Designing a nanobody against a bacterial DUF3892 domain-containing protein

The target is a DUF3892 domain-containing protein from Bacteria, and its sequence is: MPQQIFCINRIDHTSPHYRITHVGWPGKKIPAAQAIRNIEQKLESYFVKPPGASHFVDVIVKYREGRPYLTTEADGDKQDNLLSLPECP
The first parent sequence is a nanobody, numbered straight along the chain: QVQLQESGGGLVQAGGSLRLSCAASGYTSDLQYMGWYRQAPGKEREFVAAIDYDGITYYADSVKGRFTISRDNAKNTVYLQMNSLKPEDTAVYYCAAFSYRGGWKFYWGQGTQVTVSS

Modelled complex:
Amino acid sequence: MPQQIFCINRIDHTSPHYRITHVGWPGKKIPAAQAIRNIEQKLESYFVKPPGASHFVDVIVKYREGRPYLTTEADGDKQDNLLSLPECP
Amino acid sequence: QVQLQESGGGLVQAGGSLRLSCAASGYTSDLQYMGWYRQAPGKEREFVAAIDYDGITYYADSVKGRFTISRDNAKNTVYLQMNSLKPEDTAVYYCAAFSYRGGWKFYWGQGTQVTVSS
């Protein structure tokens, strides 16, 4: 069953494609590297619910300079719904 | 603004039960989940249980099988049924709500004391 992501942690950075270190839901968070492995190995899938929407946006893995990262935007030129989430406690 | 009002805390013997309630009011149209956290003296606040708008429930391992979270369908009210209470459950229990209002925010109640005597 897909898991909704409610929060992220990230390294404080000036880039809009700031590196996410964790993703989370009530009572749990996992490292972004684990979420990436889960997606690529088809073990789990993740989504975000945009505010006020009746639909979900899938979390996908993209590569930059050969390194994977999590995002909700296919082309990377729009505001990422994942980056707008609050910090995990 | 979202306001949260807890009720139902108190003193109970080990092995007993309590039921906590938390009512949300104010701007509740984008409420994504509600739940409970607790904080014992000298410890960090820790997650207890949550229920999202779709009715999916989440529990800390330490309370699974003993606590049950539920939601009133017509209200923005959640309940925490706490059974088989242990002295280790003694804490201030805080209602929390996760909502969008100009950004994603957590809202917290004032807390209600639960004391479990042995």
Every structure and every verdict on binding below is computed, the verdicts being drawn from scores on predicted interfaces, and nothing has been measured.

Q: The first design carries three edits: asparagine in place of Gln32, lysine in place of Tyr33 and tyrosine in place of Trp104. In the parent sequence, Gln32 (CDR1) lightly touches the target's Gln4, Phe6 and Lys49. Tyr33 (CDR1) rests against the target's Phe6 and Pro26, and Trp104 (CDR3) against its Pro51, Leu85 and Pro86. What happens to binding?

A: The design is expected to be a much weaker binder, so the parent sequence stays. None of the three new side chains is placed reliably. Lysine brings charge to a greasy patch, which may hurt, but the edits came together and cannot be judged separately.

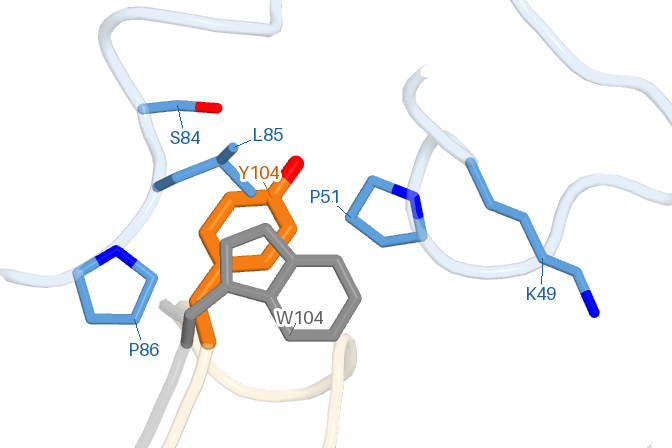
Tyrosine in place of Trp104, laid onto the earlier pose, near the target's Pro51, Leu85 and Pro86; the old side chain is gray, the new one orange and the target blue. Only one of the repeated predictions is pictured each time, with dashes for its possible hydrogen bonds; the description keeps to bonds found in a majority of the models.

Q: Now a single edit, asparagine in place of Tyr33. The tyrosine sits against the target's Phe6 and Pro26. Can a small amide stand in for it?

A: Predicted binding is greatly reduced, and the parent sequence is kept. The model gives asparagine no dependable position. Likely the small polar group cannot replace the contact an aromatic ring makes with phenylalanine and proline.

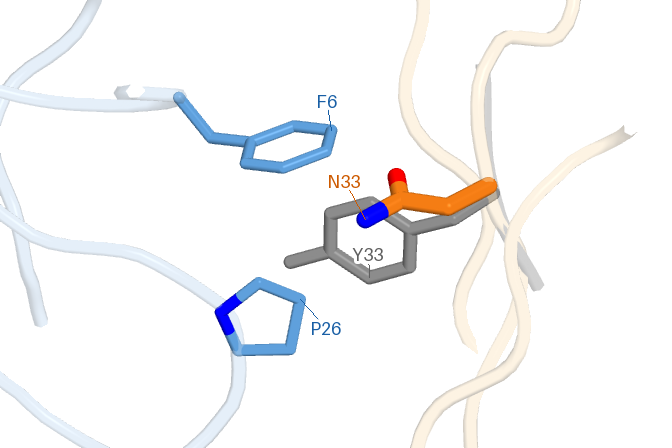
Asparagine in place of Tyr33, laid onto the earlier pose, with the target's Phe6 and Pro26.

Q: Ala50, in CDR2, lies against the target's Pro26. What does arginine in place of Ala50 do?

A: This edit is computed to be unfavorable, and the parent sequence does not change. Arginine's position is uncertain in the model. A long, charged side chain is probably too bulky where a methyl group had been enough.

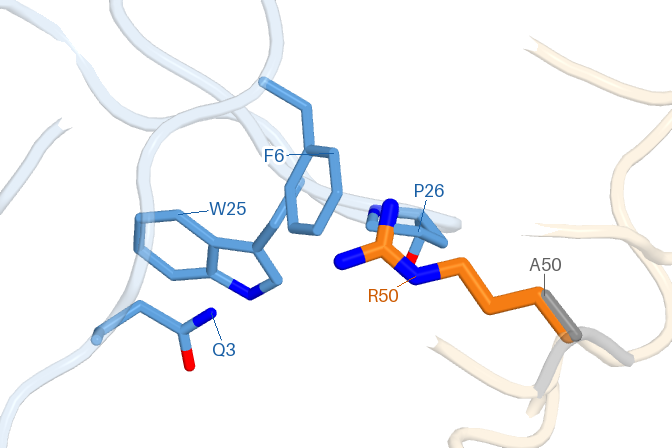
Arginine in place of Ala50, laid onto the earlier pose, with the target's Phe6, Trp25 and Pro26 among the residues drawn.

Q: Three edits again: serine in place of Ala50, tryptophan in place of Tyr58 and asparagine in place of Tyr100. Ala50 touches the target's Pro26. Tyr58 (CDR2) hydrogen-bonds to the target's Gln3 and rests on its Trp25 and Pro26. Tyr100 (CDR3) covers the target's Pro51. Does the set help?

A: The modelled interaction gets weaker, and the parent sequence stands. No replacement settles into a trustworthy position. Tryptophan lacks tyrosine's hydroxyl, and asparagine lacks its ring, so either change could contribute; the design does not say which matters.

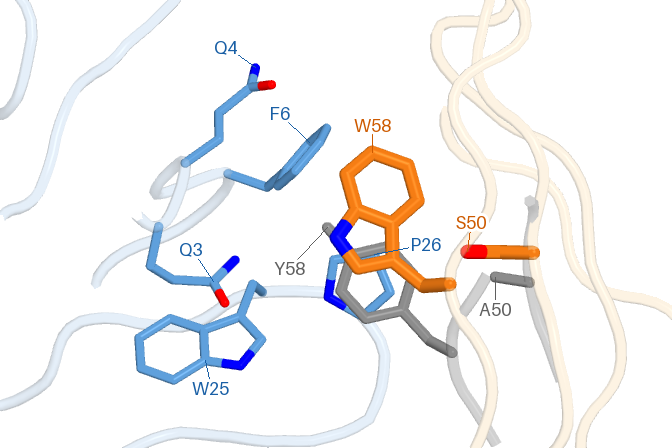
Tryptophan in place of Tyr58 and serine in place of Ala50, near the target's Gln3, Trp25 and Pro26.

Q: Next come aspartate in place of Gln32, valine in place of Phe98 and serine in place of Trp104. Gln32 has its light touch on the target's Gln4, Phe6 and Lys49. Phe98 (CDR3) meets the target's Phe6 and Pro86, while Trp104 covers its Pro51, Leu85 and Pro86. How does this design compare?

A: It is expected to be a weaker binder, and the parent sequence remains. The new side chains are all poorly defined. Two large aromatic groups shrink at once, which probably costs buried surface, though the share owed to each edit is unknown.

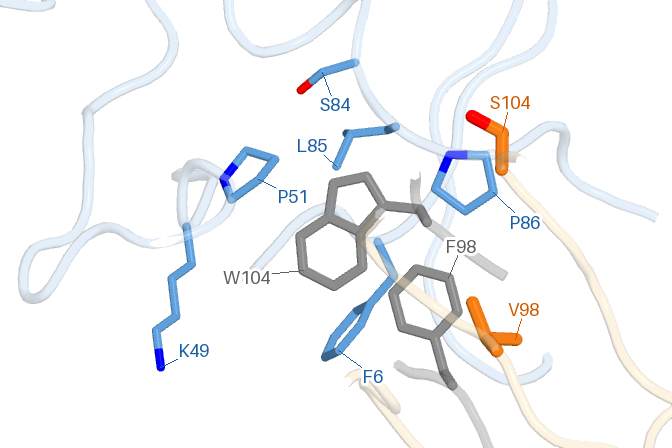
Serine in place of Trp104 and valine in place of Phe98, with the target's Phe6, Pro51, Leu85 and Pro86 among the residues drawn.

Q: Consider aspartate in place of Tyr58, tryptophan in place of Phe98 and histidine in place of Trp104. The old residues are the tyrosine bonded to the target's Gln3 and resting on its Trp25 and Pro26, the phenylalanine on its Phe6 and Pro86, and the tryptophan on its Pro51, Leu85 and Pro86. Is the trade worthwhile?

A: Predicted binding is much reduced, so nothing is carried forward. The model commits to no position for any of the three. A charged aspartate near tryptophan and proline is a plausible liability, but again the edits are not separated.

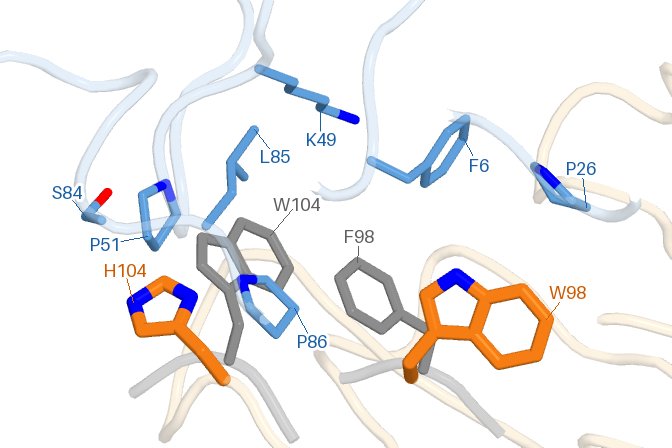
Histidine in place of Trp104 and tryptophan in place of Phe98, laid onto the earlier pose, with the target's Phe6, Pro51, Leu85 and Pro86 among the residues drawn.

Q: What if glutamine takes the place of Tyr58, glutamate that of Phe98 and histidine that of Tyr100? These positions touch, in turn, the target's Gln3, Trp25 and Pro26; its Phe6 and Pro86; and its Pro51.

A: The design is computed to be strongly unfavorable, and the parent sequence is unchanged. All three replacements are left without a clear position. Each is more polar than what it replaces, which probably suits these nonpolar neighbors badly as a group.

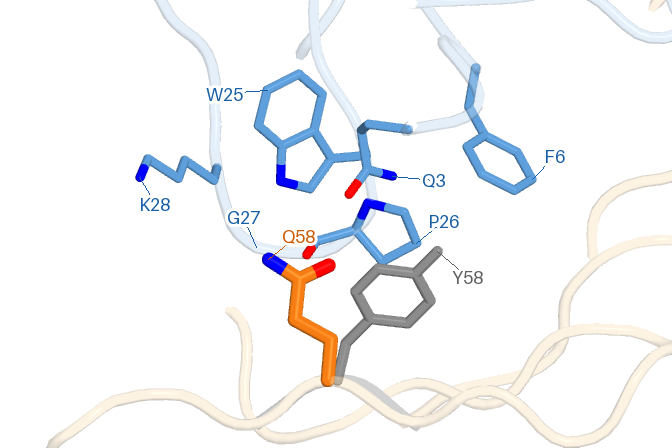
Glutamine in place of Tyr58, laid onto the earlier pose, with the target's Gln3, Trp25 and Pro26 among the residues drawn.

Q: Asp30, in CDR1, makes only a faint contact with the target's Gly52. What follows from proline in place of Asp30?

A: The modelled interaction weakens, and the parent sequence is retained. Proline's position is not reliable. So slight a contact does not explain the loss; proline's stiffness may disturb the loop, but that is only a guess.

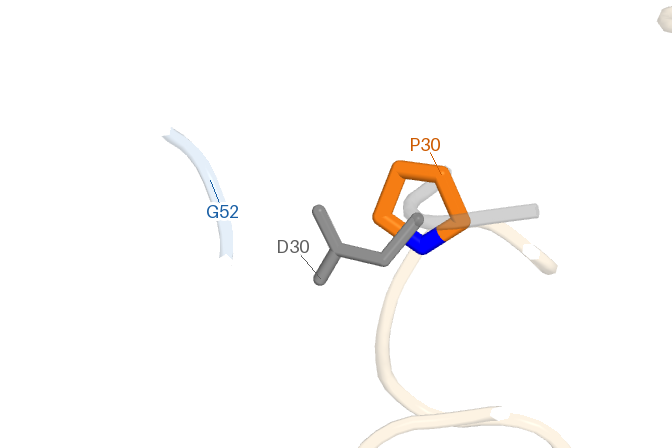
Proline in place of Asp30, with the target's Gly52.

Q: Gln32 is edited alone this time, with glutamate in its place. The glutamine lightly touches the target's Gln4, Phe6 and Lys49. Does a negative charge near that lysine help?

A: It is expected to make a weaker binder, and the parent sequence holds. Glutamate has no well-defined place in the model. Attraction to lysine might have been hoped for, but the contacts do not show why the result goes the other way.

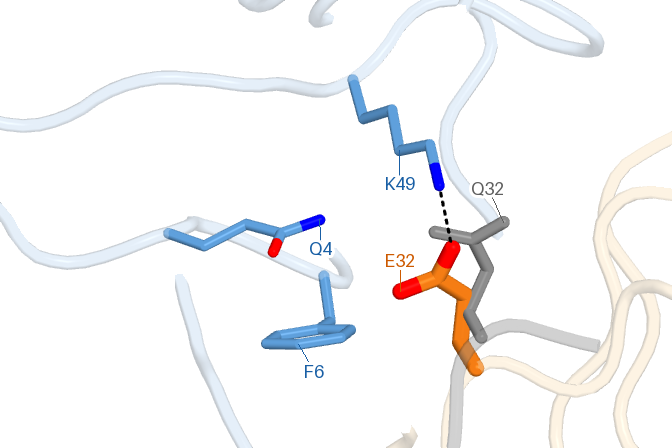
Glutamate in place of Gln32, with the target's Gln4, Phe6 and Lys49.

Q: Back to Tyr33 and its contacts with the target's Phe6 and Pro26. How does arginine in its place fare?

A: Predicted binding falls sharply, and the parent sequence stays. The arginine cannot be positioned with confidence. As with the other polar replacements here, the likely cost is the loss of an aromatic ring from a nonpolar patch.

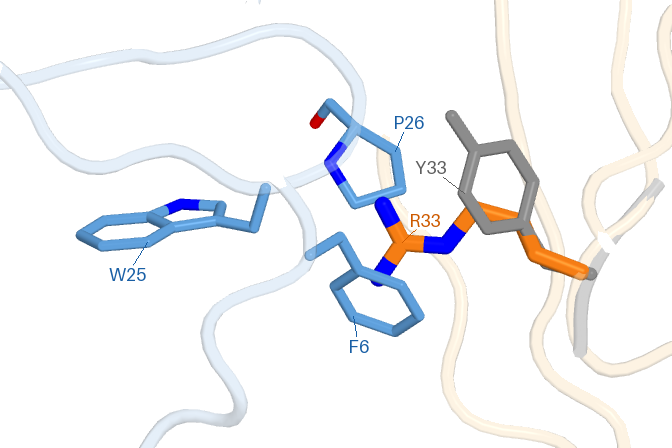
Arginine in place of Tyr33, laid onto the earlier pose, with the target's Phe6, Trp25 and Pro26.

Q: Three edits arrive together: tryptophan in place of Tyr53, leucine in place of Ile56 and leucine in place of Phe98. Tyr53 and Ile56, both in CDR2, have no steady contact with the target. Phe98 rests on the target's Phe6 and Pro86. What is the combined effect?

A: The design is expected to be a much stronger binder, and it becomes the parent sequence. Leu98 keeps the target's Phe6 but gives up Pro86, which the binder's Phe106 now covers, and the binder's Gln32 now packs against Phe6. Residues 53 and 56 still lack steady contacts. The smaller leucine may let its neighbors settle closer, though credit belongs to the set.

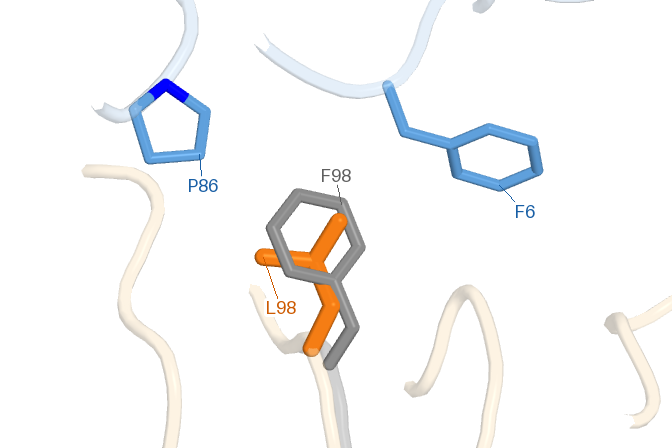
Leucine in place of Phe98, with the target's Phe6 and Pro86.

Q: In this new parent sequence, Tyr33 still meets the target's Phe6 and Pro26. Can histidine, which has a ring of its own, replace it?

A: The edit is computed to be strongly unfavorable, and the parent sequence is kept. Histidine's position is unclear. Its ring is smaller and more polar than tyrosine's, which probably makes it a poor substitute on this surface.

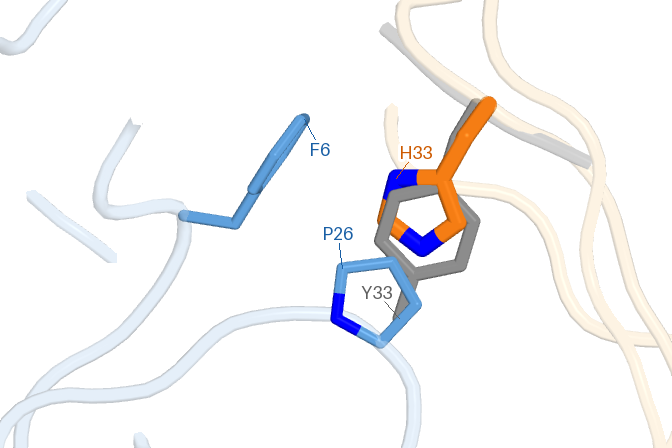
Histidine in place of Tyr33, with the target's Phe6 and Pro26.

Q: Tyr100 lies over the target's Pro51. What does glutamine in place of Tyr100 change?

A: Predicted binding is reduced, and the parent sequence remains. Glutamine still touches Pro51 and gains a hydrogen bond to the backbone of the target's Lys49, but the binder's Trp104 loses its own contact with Pro51. The new bond apparently does not make up for the lost aromatic packing.

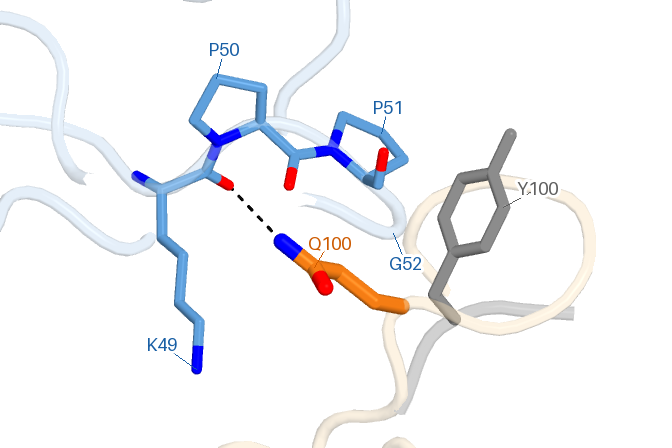
Glutamine in place of Tyr100, with the target's Lys49 and Pro51 among the residues drawn.

Q: Asp52, in CDR2, sits against the target's Phe6. What does glutamine in place of Asp52 do?

A: The modelled interaction gets stronger, and this design becomes the parent sequence. Gln52 keeps the contact with Phe6, and the binder's Trp108 now reaches the target's Pro89. Removing a negative charge from beside an aromatic ring is a likely reason.

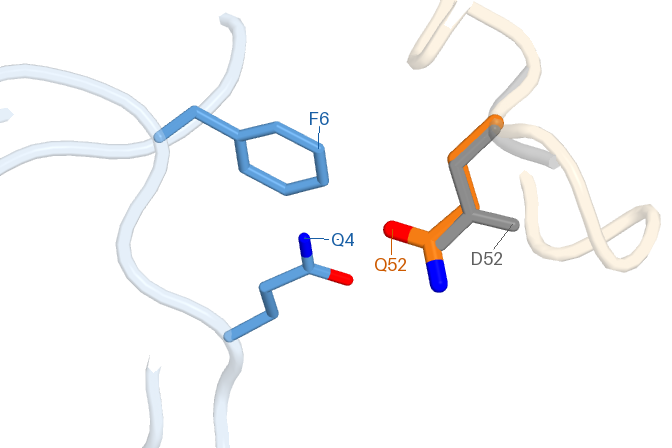
Glutamine in place of Asp52, with the target's Gln4 and Phe6.

Q: Phe106, in CDR3, rests on the target's Pro86 and Pro89. Would a larger aromatic, tryptophan in place of Phe106, do more?

A: It is expected to be a much weaker binder, so the parent sequence stands. Trp106 hydrogen-bonds to the backbone of the target's Glu87 and keeps Pro89 but loses Pro86, which the binder's Leu98 picks up. The contacts alone do not account for so large a loss; the extra bulk may fit poorly.

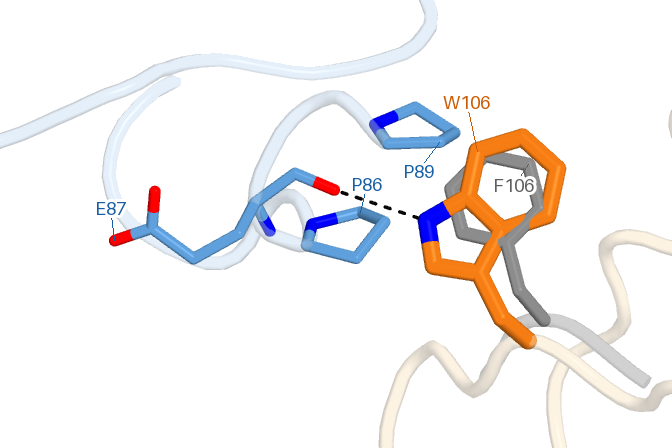
Tryptophan in place of Phe106, with the target's Pro86, Glu87 and Pro89.

Q: And a smaller side chain at the same place, threonine for Phe106, which touches the target's Pro86 and Pro89?

A: Predicted binding drops by a wide margin, and the parent sequence is unchanged. Threonine is not placed with any certainty. It is probably too small to cover two prolines as the phenylalanine does.

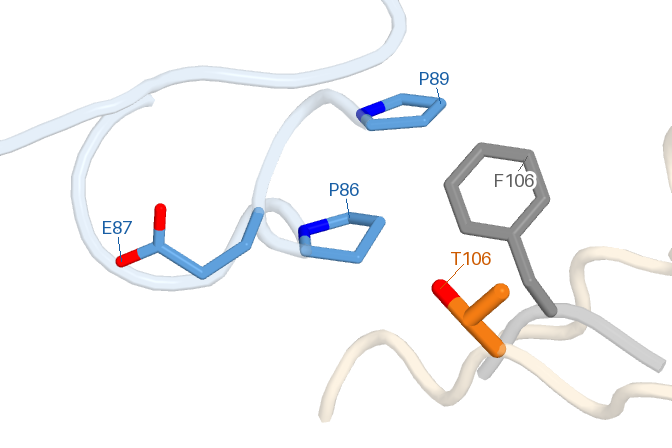
Threonine in place of Phe106, with the target's Pro86, Glu87 and Pro89.

Q: Gln52 now lies against the target's Phe6. Is tyrosine in place of Gln52 a better partner for that ring?

A: The edit is computed to be highly unfavorable, and Gln52 stays in the parent sequence. The tyrosine has no dependable position. An aromatic pairing looks attractive on paper, but the side chain may simply be too large here.

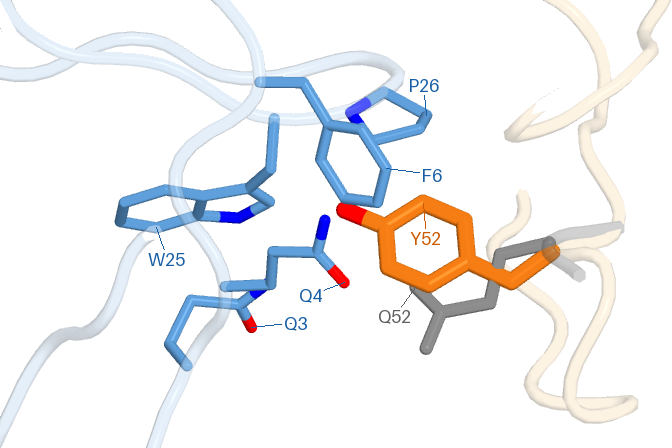
Tyrosine in place of Gln52, laid onto the earlier pose, with the target's Gln4, Phe6 and Pro26 among the residues drawn.

Q: Three edits once more: arginine in place of Tyr58, glutamine in place of Leu98 and arginine in place of Phe106. Tyr58 bonds to the target's Gln3 and covers its Trp25 and Pro26, Leu98 touches its Phe6, and Phe106 its Pro86 and Pro89. What is the result?

A: The modelled interaction becomes far weaker, and the parent sequence is retained. None of the new side chains is confidently located. Polar or charged groups replace three largely nonpolar contacts, a likely cause for the set as a whole.

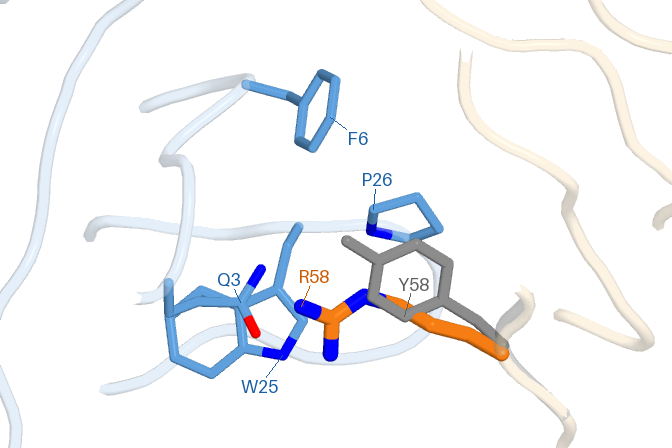
Arginine in place of Tyr58, laid onto the earlier pose, with the target's Gln3, Trp25 and Pro26 among the residues drawn.

Q: Finally, phenylalanine in place of Leu98 puts back the residue found in the first sequence, leaving the other edits alone. Leu98 touches the target's Phe6. Does the larger ring help now?

A: It is expected to be a much weaker binder, and the parent sequence is kept. Phe98 touches both Phe6 and Pro86 of the target, yet the binder's Trp53 loses its contact with the target's Lys49. The bigger side chain probably crowds its surroundings.

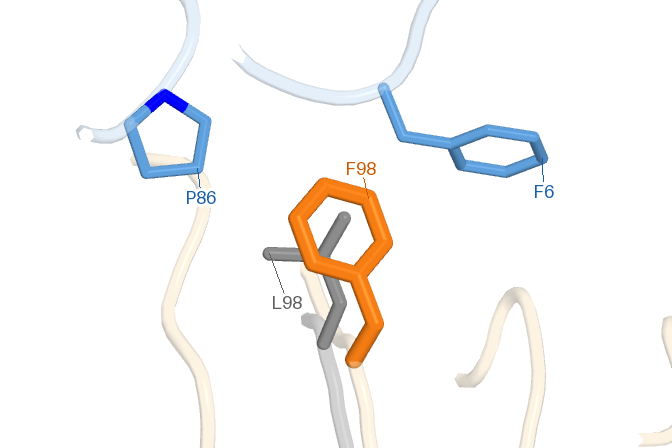
Phenylalanine in place of Leu98, with the target's Phe6 and Pro86.

The best design overall is therefore the parent sequence with Gln52, Trp53, Leu56 and Leu98, predicted to bind much better than the first sequence, with moderate confidence in its modelled interface: QVQLQESGGGLVQAGGSLRLSCAASGYTSDLQYMGWYRQAPGKEREFVAAIQWDGLTYYADSVKGRFTISRDNAKNTVYLQMNSLKPEDTAVYYCAALSYRGGWKFYWGQGTQVTVSS

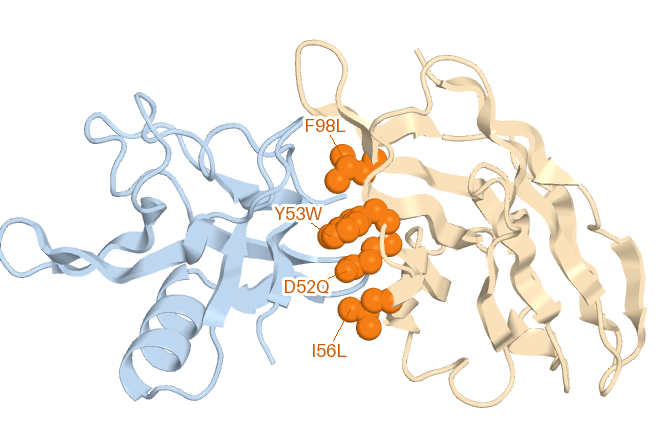
The whole final complex, with the target pale blue, the binder pale orange and the side chains that differ from the start as orange spheres.

What does this target want from a binder? The predictions favor a mostly nonpolar, aromatic surface against its Phe6, Trp25, Pro26, Pro51, Leu85, Pro86 and Pro89. Tyr33 is the clearest case: asparagine, arginine and histidine each fail there alone, so keep the tyrosine. Keep Phe106 as well, since both a larger and a smaller side chain are predicted to cost a great deal. At position 98, leucine is favored over phenylalanine in the final setting, so more contact is not always better.

Position 52 favors a neutral, medium-sized glutamine over aspartate or tyrosine. Position 50 seems to need something small, as arginine is unfavorable; serine was tried only in company. Gln32 is best left alone, because even glutamate near the target's Lys49 is predicted to hurt. Tyr100 is favored over glutamine, despite the latter's added hydrogen bond.

Tyr58 and Trp104 are modelled with broad contacts and are sensibly kept, but their replacements always came with other edits, so their individual worth is unproven. The same doubt covers Trp53 and Leu56, which arrived with Leu98. In general, the predictions advise against placing charge or small polar groups on the greasy patches, and against adding bulk merely to gain a contact.